Biochemist: The target is a CPCC family cysteine-rich protein from Bacilli: MKGLINIRFKCDCCGYYTLVEESDEICPVCGWQEDNVQRRYPDSTGGANYEISLNEAKKSYEKLGVFNPKYINDVRKPLPEELPENNI

The starting antibody Fv, numbered sequentially along each chain, is: VH: EVQLVESGAEVKKPGSSVKVSCMASGGTDDDDDYSWVRQAPGQGLEWMGGIIPFFDFANYAQKFQGRVTITADASTSTVYMELSSLRSEDTAVYYCARLAPIIHNLIIRHVMDVWGQGTTVTVSS VL: QSALTQPASLSGSPGQSITISCSGSSSFTEDDFFVSWYQQHPGKAPKLIIYDVSKRPSGVSDRLSGSKSGTTASLTISGLQAEDEADYYCSSNLRGYYLVFGGGTKLTVL

The predicted pose of the binder on its target:
């Protein structure tokens, strides 16, 4: 069924639907890399995102629009199709 | 409820440095963020930079490259702005302001919703 | 060259409406152009009067309203009064955690 649904997956950090697949993708909006361990244990560090936990990354996003202040220059604004209202 | 109280007026000689303090009270939220804004006599507002104390992260306007340093002391709820190599053009009122995020459809913007009273810095020989 | 452009001065008569514009440079797109407005009386700190384009903080008169079209924001003051005589600044994020002000508009009530 062509054109039925263009399924996107939500970034755990910023909440935009920026991911095409659920594995190990880096969110182009906020920079967070999907990590199943950090999704399950949101205060853990040492996974794909090294020194920052998911809960810390969410706080960074709320303040700066990036998962980690160190990467402030490596992000982009969300596209219309990535907005929550356009995906559910 | 949050109040920002800045340090007193300063008179400085050219080539010296000034350090202005800004103490937050009435809401002592360790997650609050701050900006410094200056205004020369008869001129507009200039954003100098800001700090996110939780992450020890500061960002500065390019105009002040190498001359401004913004720091925070969470134990005293105080933010500092230090400006070095002062010139007469640095004569201005220096404001601290609380920086708050505005989230619309997950897009992040910022406002300065609480302001200090301003600190007059006069640079004269 | 400013990222946010305002007229340097405007004037109006008591009881009239006046609109102050704030135009974003090419650094902005319609989807990322959201401004706040600050009012500053002589000798006082600036005060936030409009945020998120059109929202008023508690205690700000409903005579003040904000809007935008494309990359131009507008602050409208209806029923102009003497106390509206002040400097008005728009502000936005130019890029991430990098804030800018417009040049300011001196509003005179004649």
């Amino acid at each position: 069924m062509k054109g039925l649904i263009n399924i996107r997956f939500k970034c755990d950090c910023c909440g935009y639907y920026t991911l095409v697949e659920e594995s190990d993708e880096i969110c182009p909006v906020c920079g967070w890399q999907e990590d199943n361990v950090q999704r399950r244990y949101p205060d853990s560090t040492g996974g794909a995102n090294y020194e920052i936990s998911l809960n810390e990354a969410k706080k960074s996003y709320e303040k700066l629009g990036v998962f980690n202040p160190k990467y402030i220059n490596d992000v982009r604004k969300p596209l219309p199709e990535e907005l929550p209202e356009n995906n559910i | 409820e949050v109040q920002l109280v800045e340090s007193g007026a300063e008179v400085k000689k050219p080539g010296s440095s000034v350090k202005v303090s800004c103490m937050a009270s009435g809401g002592t939220d360790d997650d609050d963020d701050y900006s410094w804004v200056r205004q020369a006599p008869g001129q507009g507002l200039e954003w100098m930079g800001g700090i996110i104390p939780f992450f020890d992260f500061a960002n500065y306007a390019q105009k002040f490259q190498g001359r401004v340093t913004i720091t925070a002391d969470a134990s005293t709820s105080t933010v500092y702005m230090e400006l070095s190599s002062l010139r007469s053009e640095d004569t201005a009122v220096y404001y601290c302001a609380r920086l708050a995020p505005i989230i619309h459809n997950l897009i992040i913007r910022h406002v300065m919703d609480v302001w200090g009273q301003g600190t007059t810095v006069t640079v004269s020989s | 060259q400013s990222a946010l452009t305002q007229p340097a001065s405007l004037s109006g008569s008591p009881g009239q409406s006046i609109t102050i514009s704030c135009s974003g440079s090419s650094s902005f797109t319609e989807d990322d152009f959201f401004v706040s407005w600050y009012q500053q009386h002589p000798g006082k700190a600036p005060k936030l009067i409009i945020y998120d384009v059109s929202k008023r903080p508690s205690g700000v008169s409903d005579r003040l309203s904000g809007s935008k079209s494309g990359t131009t924001a507008s602050l409208t003051i209806s029923g102009l009064q003497a106390e509206d005589e002040a400097d008005y600044y728009c502000s936005s994020n130019l890029r991430g955690y990098y804030l800018v002000f417009g040049g300011g508009t001196k509003l005179t009530v004649l």

Structural biologist: Every structure and outcome here is a model's prediction, with nothing measured.

Biochemist: With H: and L: marking the antibody chains and target residues unprefixed, how does the first trial, L:Y97I, fare?

Structural biologist: It scores above the start and is kept. Both side chains at this CDR-L3 position touch L64. Isoleucine may suit that leucine better, though the contacts don't explain the gain.

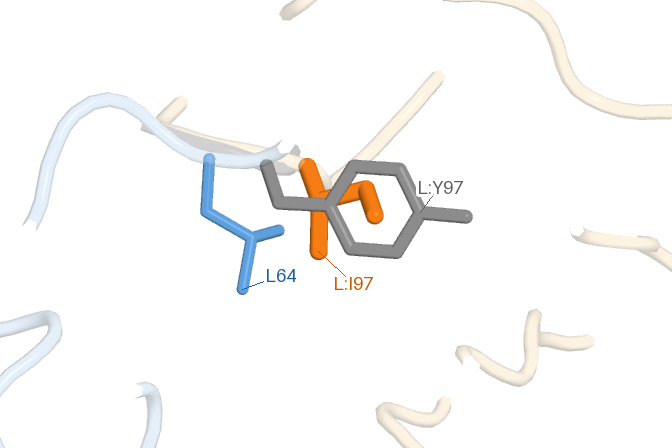
L:Y97I beside L64, with the old side chain gray, the new one orange and target residues blue. In every panel, a dashed line is a polar contact in that particular model; some don't hold up in repeat predictions, and the text doesn't count them.

Biochemist: What about H:D33F with H:F57S?

Structural biologist: That scores far below the best design so far, with no reliable placement on the target. The mutations remove a CDR-H1 salt bridge to K63 and a CDR-H2 ring lying against L64 and P69. Either loss could be responsible.

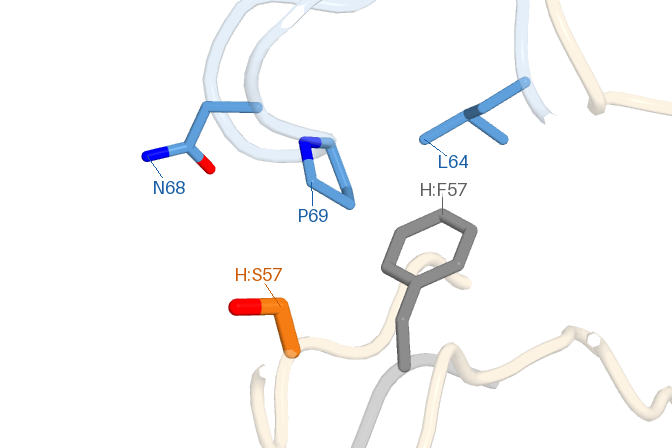
H:F57S with L64, N68 and P69.

Biochemist: And H:F54D with H:F55W?

Structural biologist: The pair scores far below, and its binding pose is uncertain. In CDR-H2, H:F54 normally rests on K59, while H:F55 covers E56, K59, S60 and P69. This surface may resist the added charge, the larger ring or both.

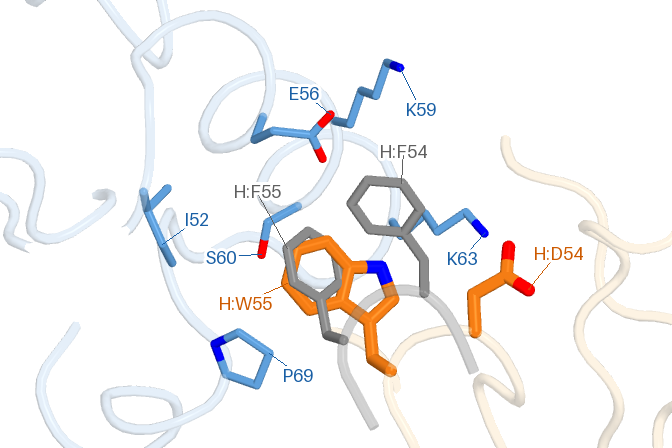
H:F54D and H:F55W with target residues including E56, K59, S60 and P69.

Biochemist: How do H:I108V and L:R95N do?

Structural biologist: They score above the best design so far, and both carry forward. The smaller valine in CDR-H3 keeps L64 and adds G65. In CDR-L3, asparagine hydrogen-bonds to N73, where arginine has no stable partner. Either could supply the gain.

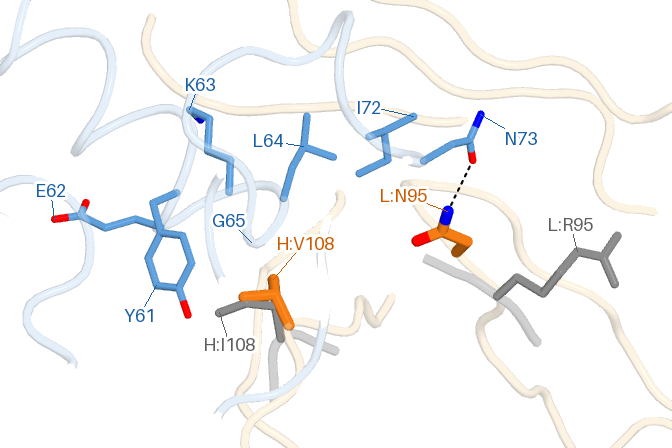
H:I108V and L:R95N with target residues including L64, G65 and N73.

Biochemist: What happens with H:F57Y and H:L106G?

Structural biologist: This trial scores about level, so neither is kept. Tyrosine preserves the contacts with L64 and P69. Glycine in CDR-H3 gives up P78 and L83 but makes a backbone hydrogen bond to Y16, while H:P101 gains E62 and K63. These changes may cancel out.

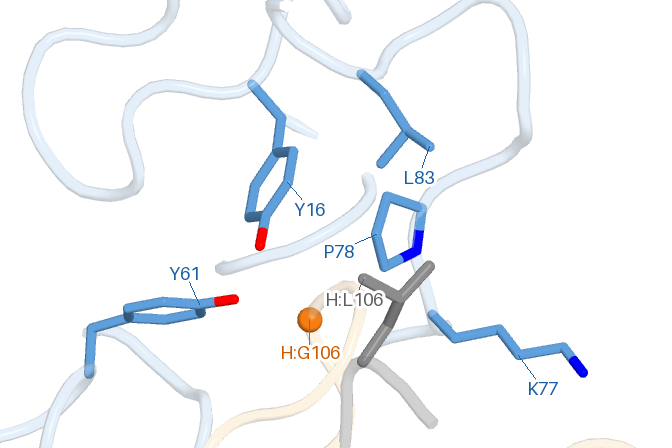
H:L106G with Y16, Y61, K77, P78 and L83.

Biochemist: And H:P53L with H:L99A?

Structural biologist: They score far below the best design so far. Neither position steadily touches the target, before or after, yet CDR-H3 loses contacts with K77, P78 and L83 as others form. The original residues may support the shapes of CDR-H2 and CDR-H3.

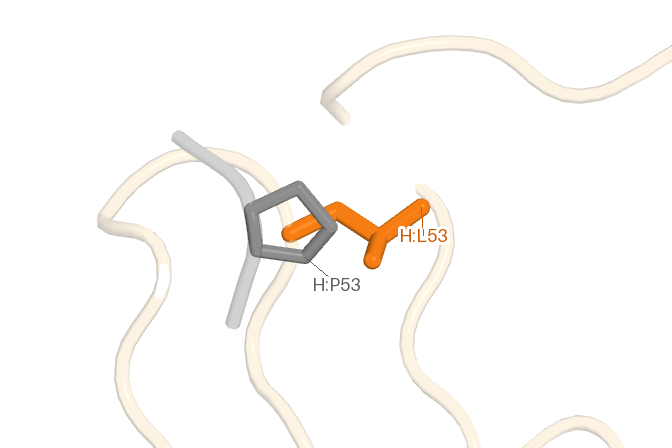
H:P53L, with no target residue near enough to draw.

Biochemist: What does H:I103N do alone?

Structural biologist: It scores below. Neither residue at this CDR-H3 position has a lasting target contact, so the contacts leave the drop unexplained.

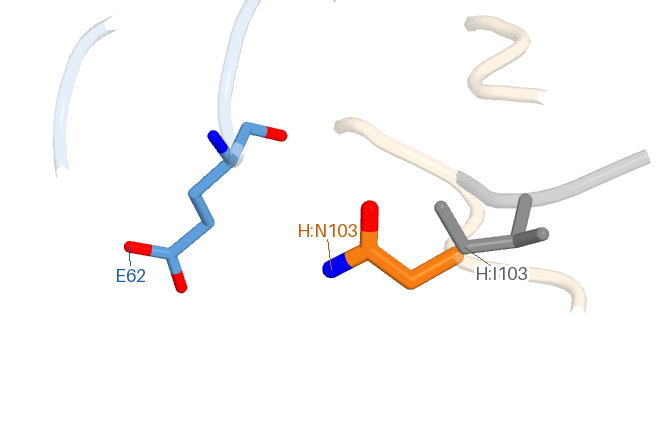
H:I103N with E62.

Biochemist: How about H:N105E with H:V108F?

Structural biologist: Together they score below the best design so far. Glutamate only grazes K77, as asparagine does. Phenylalanine adds Y61 and E62 to valine's contacts, but H:L106 loses L83, so the ring's wider reach brings no net gain.

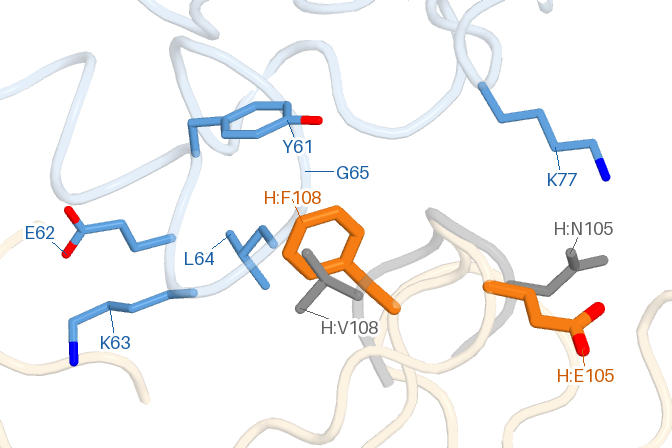
H:N105E and H:V108F with Y61 through G65 and K77.

Biochemist: And the single mutation H:N105D?

Structural biologist: It scores far below. Aspartate gains a backbone hydrogen bond to Y16 but sits near the negatively charged E85. H:L106 trades P78 and L83 for Y16 and Y61, and H:I107 leaves K77. Charge repulsion and the rearranged loop are plausible causes.

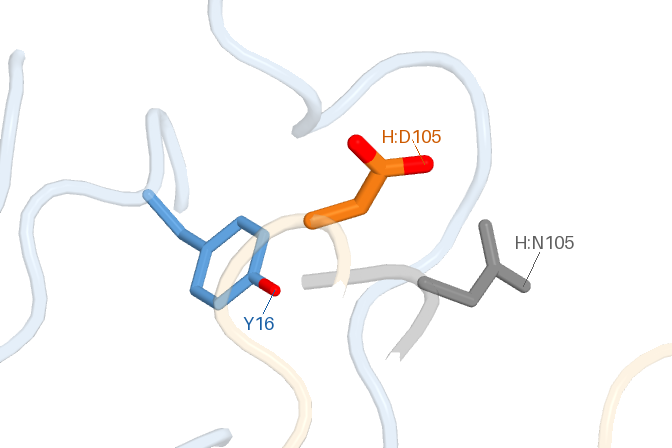
H:N105D with Y16, the old binder laid onto the new pose.

Biochemist: What comes of H:F55N with H:L106R?

Structural biologist: That pair scores far below, and no dependable pose emerges. Polar side chains replace two hydrophobic ones, the ring against K59, S60 and P69 and the leucine against P78 and L83. Their effects can't be separated.

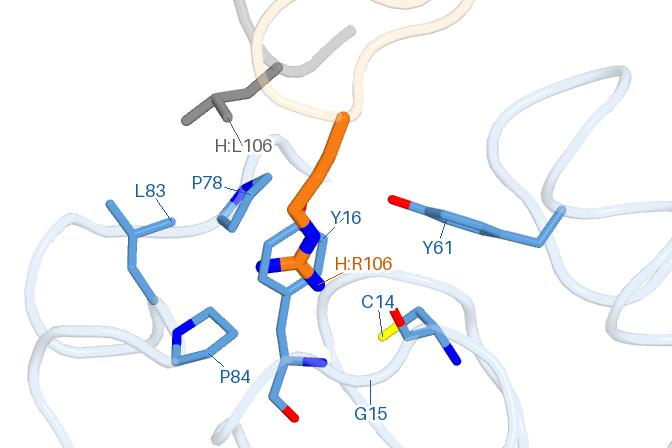
H:L106R laid onto the earlier design's pose, with target residues including Y16, P78 and L83.

Biochemist: How does H:D31G with H:I52M fare?

Structural biologist: It scores far below the best design so far. Glycine in CDR-H1 loses salt bridges to K59 and K63 and a backbone hydrogen bond to K63, although H:D30 picks up K59. Methionine in CDR-H2 still touches K63 and L64. That suggests the missing aspartate matters, without clearing methionine.

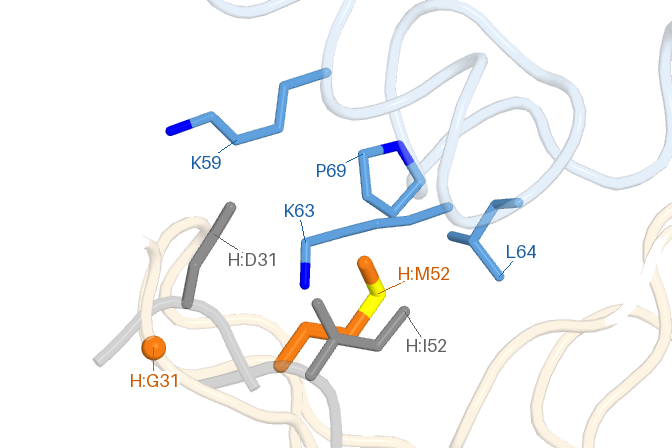
H:D31G and H:I52M with K59, K63, L64 and P69.

Biochemist: What about H:L106G with H:H110Y?

Structural biologist: This trial scores below. Glycine merely brushes Y16, Y61 and P78, while tyrosine keeps histidine's hydrogen bond to the K63 backbone. H:V108 exchanges G65 for K63. Since the earlier glycine pair scores level, tyrosine's bulk in CDR-H3 is a suspect, but it isn't isolated.

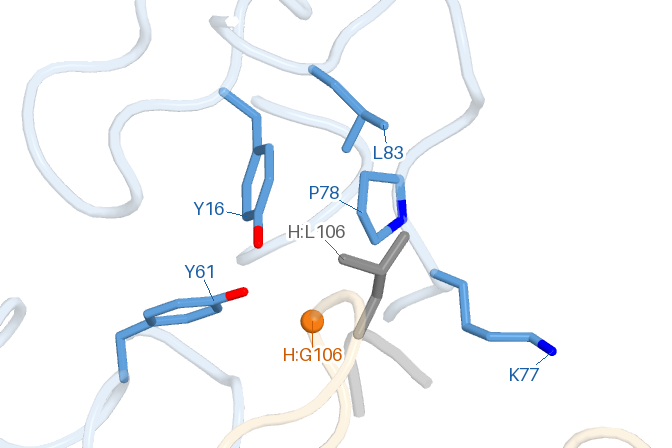
H:L106G with Y16, Y61, K77, P78 and L83.

Biochemist: And H:D33Q with H:L106F?

Structural biologist: They score far below. Neutral glutamine touches L64 instead of pairing with K63, and H:D31 loses its backbone hydrogen bond to that lysine, although H:D29 gains a salt bridge there. Phenylalanine retains P78 and L83 and adds Y16, so the disturbance around K63 seems the likelier cause.

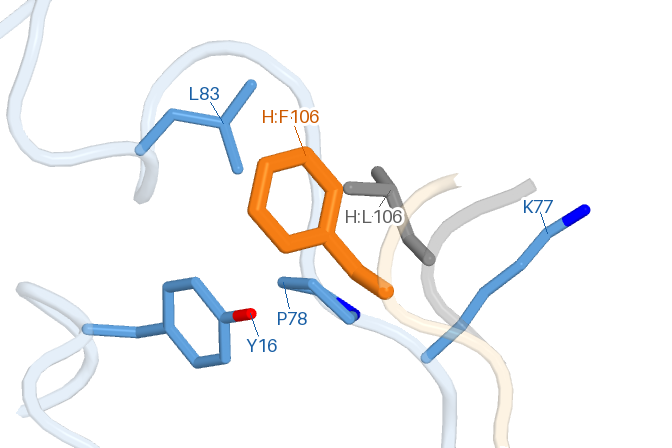
H:L106F with Y16, K77, P78 and L83.

Biochemist: How do H:D33L and H:L106R compare?

Structural biologist: These score far below the best design so far. Leucine touches K63 but cannot form a salt bridge. Arginine lies along Y16, P78 and L83 and pairs with E85. Every H:D33 replacement fares poorly, suggesting its charge matters, though each comes with another mutation.

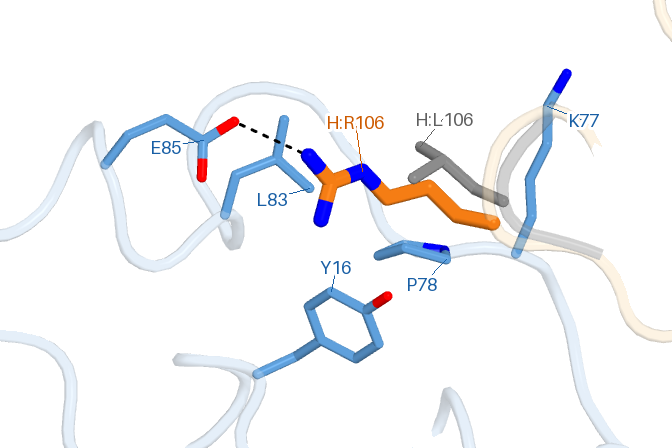
H:L106R with Y16, K77, P78, L83 and E85.

Biochemist: What does H:N105E do by itself?

Structural biologist: It scores far below. Like aspartate, glutamate makes a backbone hydrogen bond to Y16 and approaches E85, while the loop loses K77, P78 and L83. Repulsion again fits. The drop is milder alongside H:V108F, which may hold the loop differently.

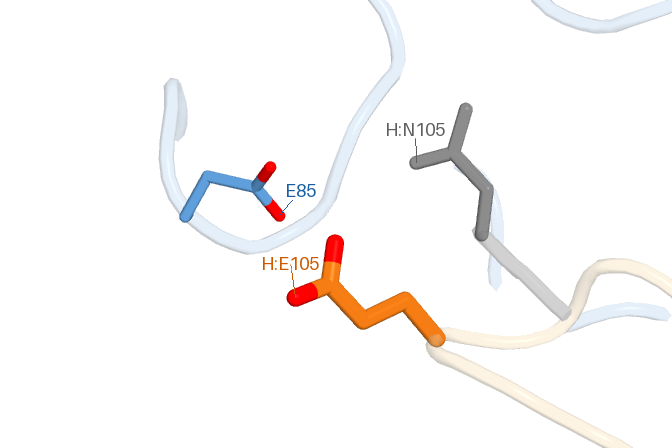
H:N105E with E85, the old binder laid onto the new pose.

Biochemist: And H:F54W with H:N105T?

Structural biologist: The combination scores below. Tryptophan stays against K59 and now hydrogen-bonds to E56, threonine skims Y16 instead of K77, and H:V108 loses L64. That lost hydrophobic contact may outweigh the gains, but neither mutation can be singled out.

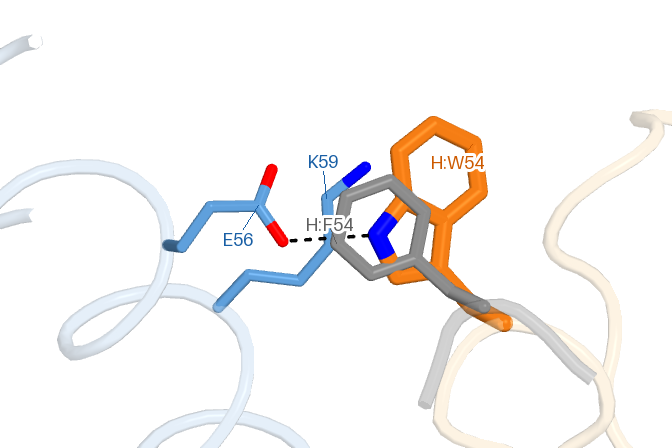
H:F54W with E56 and K59.

Biochemist: What about H:F57Y with H:A58T?

Structural biologist: They score above the best design so far, and both are kept. Tyrosine meets L64 and P69 just as phenylalanine does, and its CDR-H2 neighbour has no stable target contact as alanine or threonine. The contacts don't reveal which mutation helps, or why.

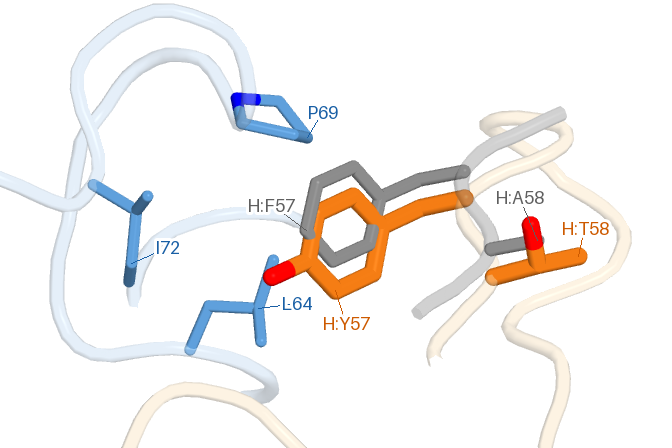
H:F57Y and H:A58T with L64, P69 and I72.

Biochemist: Which design is best overall?

Structural biologist: That one, carrying H:F57Y, H:A58T, H:I108V, L:R95N and L:Y97I. It scores far above the start, with moderate confidence in its predicted interface. Its sequence is: VH: EVQLVESGAEVKKPGSSVKVSCMASGGTDDDDDYSWVRQAPGQGLEWMGGIIPFFDYTNYAQKFQGRVTITADASTSTVYMELSSLRSEDTAVYYCARLAPIIHNLIVRHVMDVWGQGTTVTVSS VL: QSALTQPASLSGSPGQSITISCSGSSSFTEDDFFVSWYQQHPGKAPKLIIYDVSKRPSGVSDRLSGSKSGTTASLTISGLQAEDEADYYCSSNLNGIYLVFGGGTKLTVL

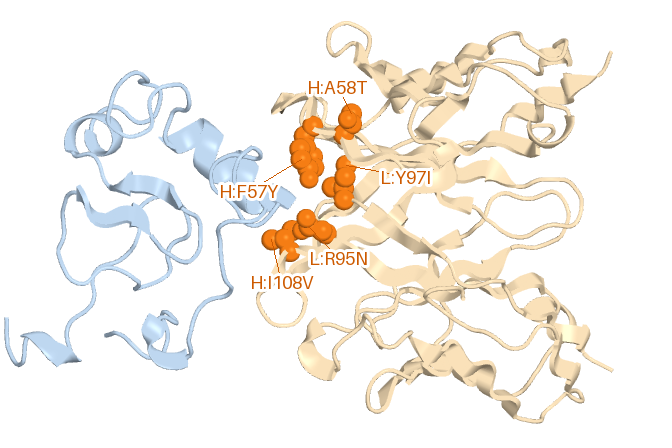
The final complex, with the target pale blue, the binder pale orange and side chains that differ from the start as orange spheres.

Biochemist: So what does this target want from a binder?

Structural biologist: The predictions favor acidic side chains at H:D31 and H:D33 facing the helix lysines K59 and K63, with H:H110 hydrogen-bonding to the K63 backbone. Beside them, they favor aliphatic H:I52 against K63 and L64, and aromatic H:F54, H:F55 and H:Y57 covering the helix and P69.

In CDR-H3, the preferred arrangement is hydrophobic: H:L106 on P78 and L83, H:I107 along K77, and compact H:V108 at L64 and G65, although glycine at H:106 is tolerated in one pairing. Small, polar L:N95 adds a hydrogen bond to N73.

The predictions argue against an acid at H:105, near E85, and, from paired mutations, against removing those two aspartates or the CDR-H2 rings. They also favor leaving H:P53, H:L99 and H:I103 alone, even though none steadily touches the target.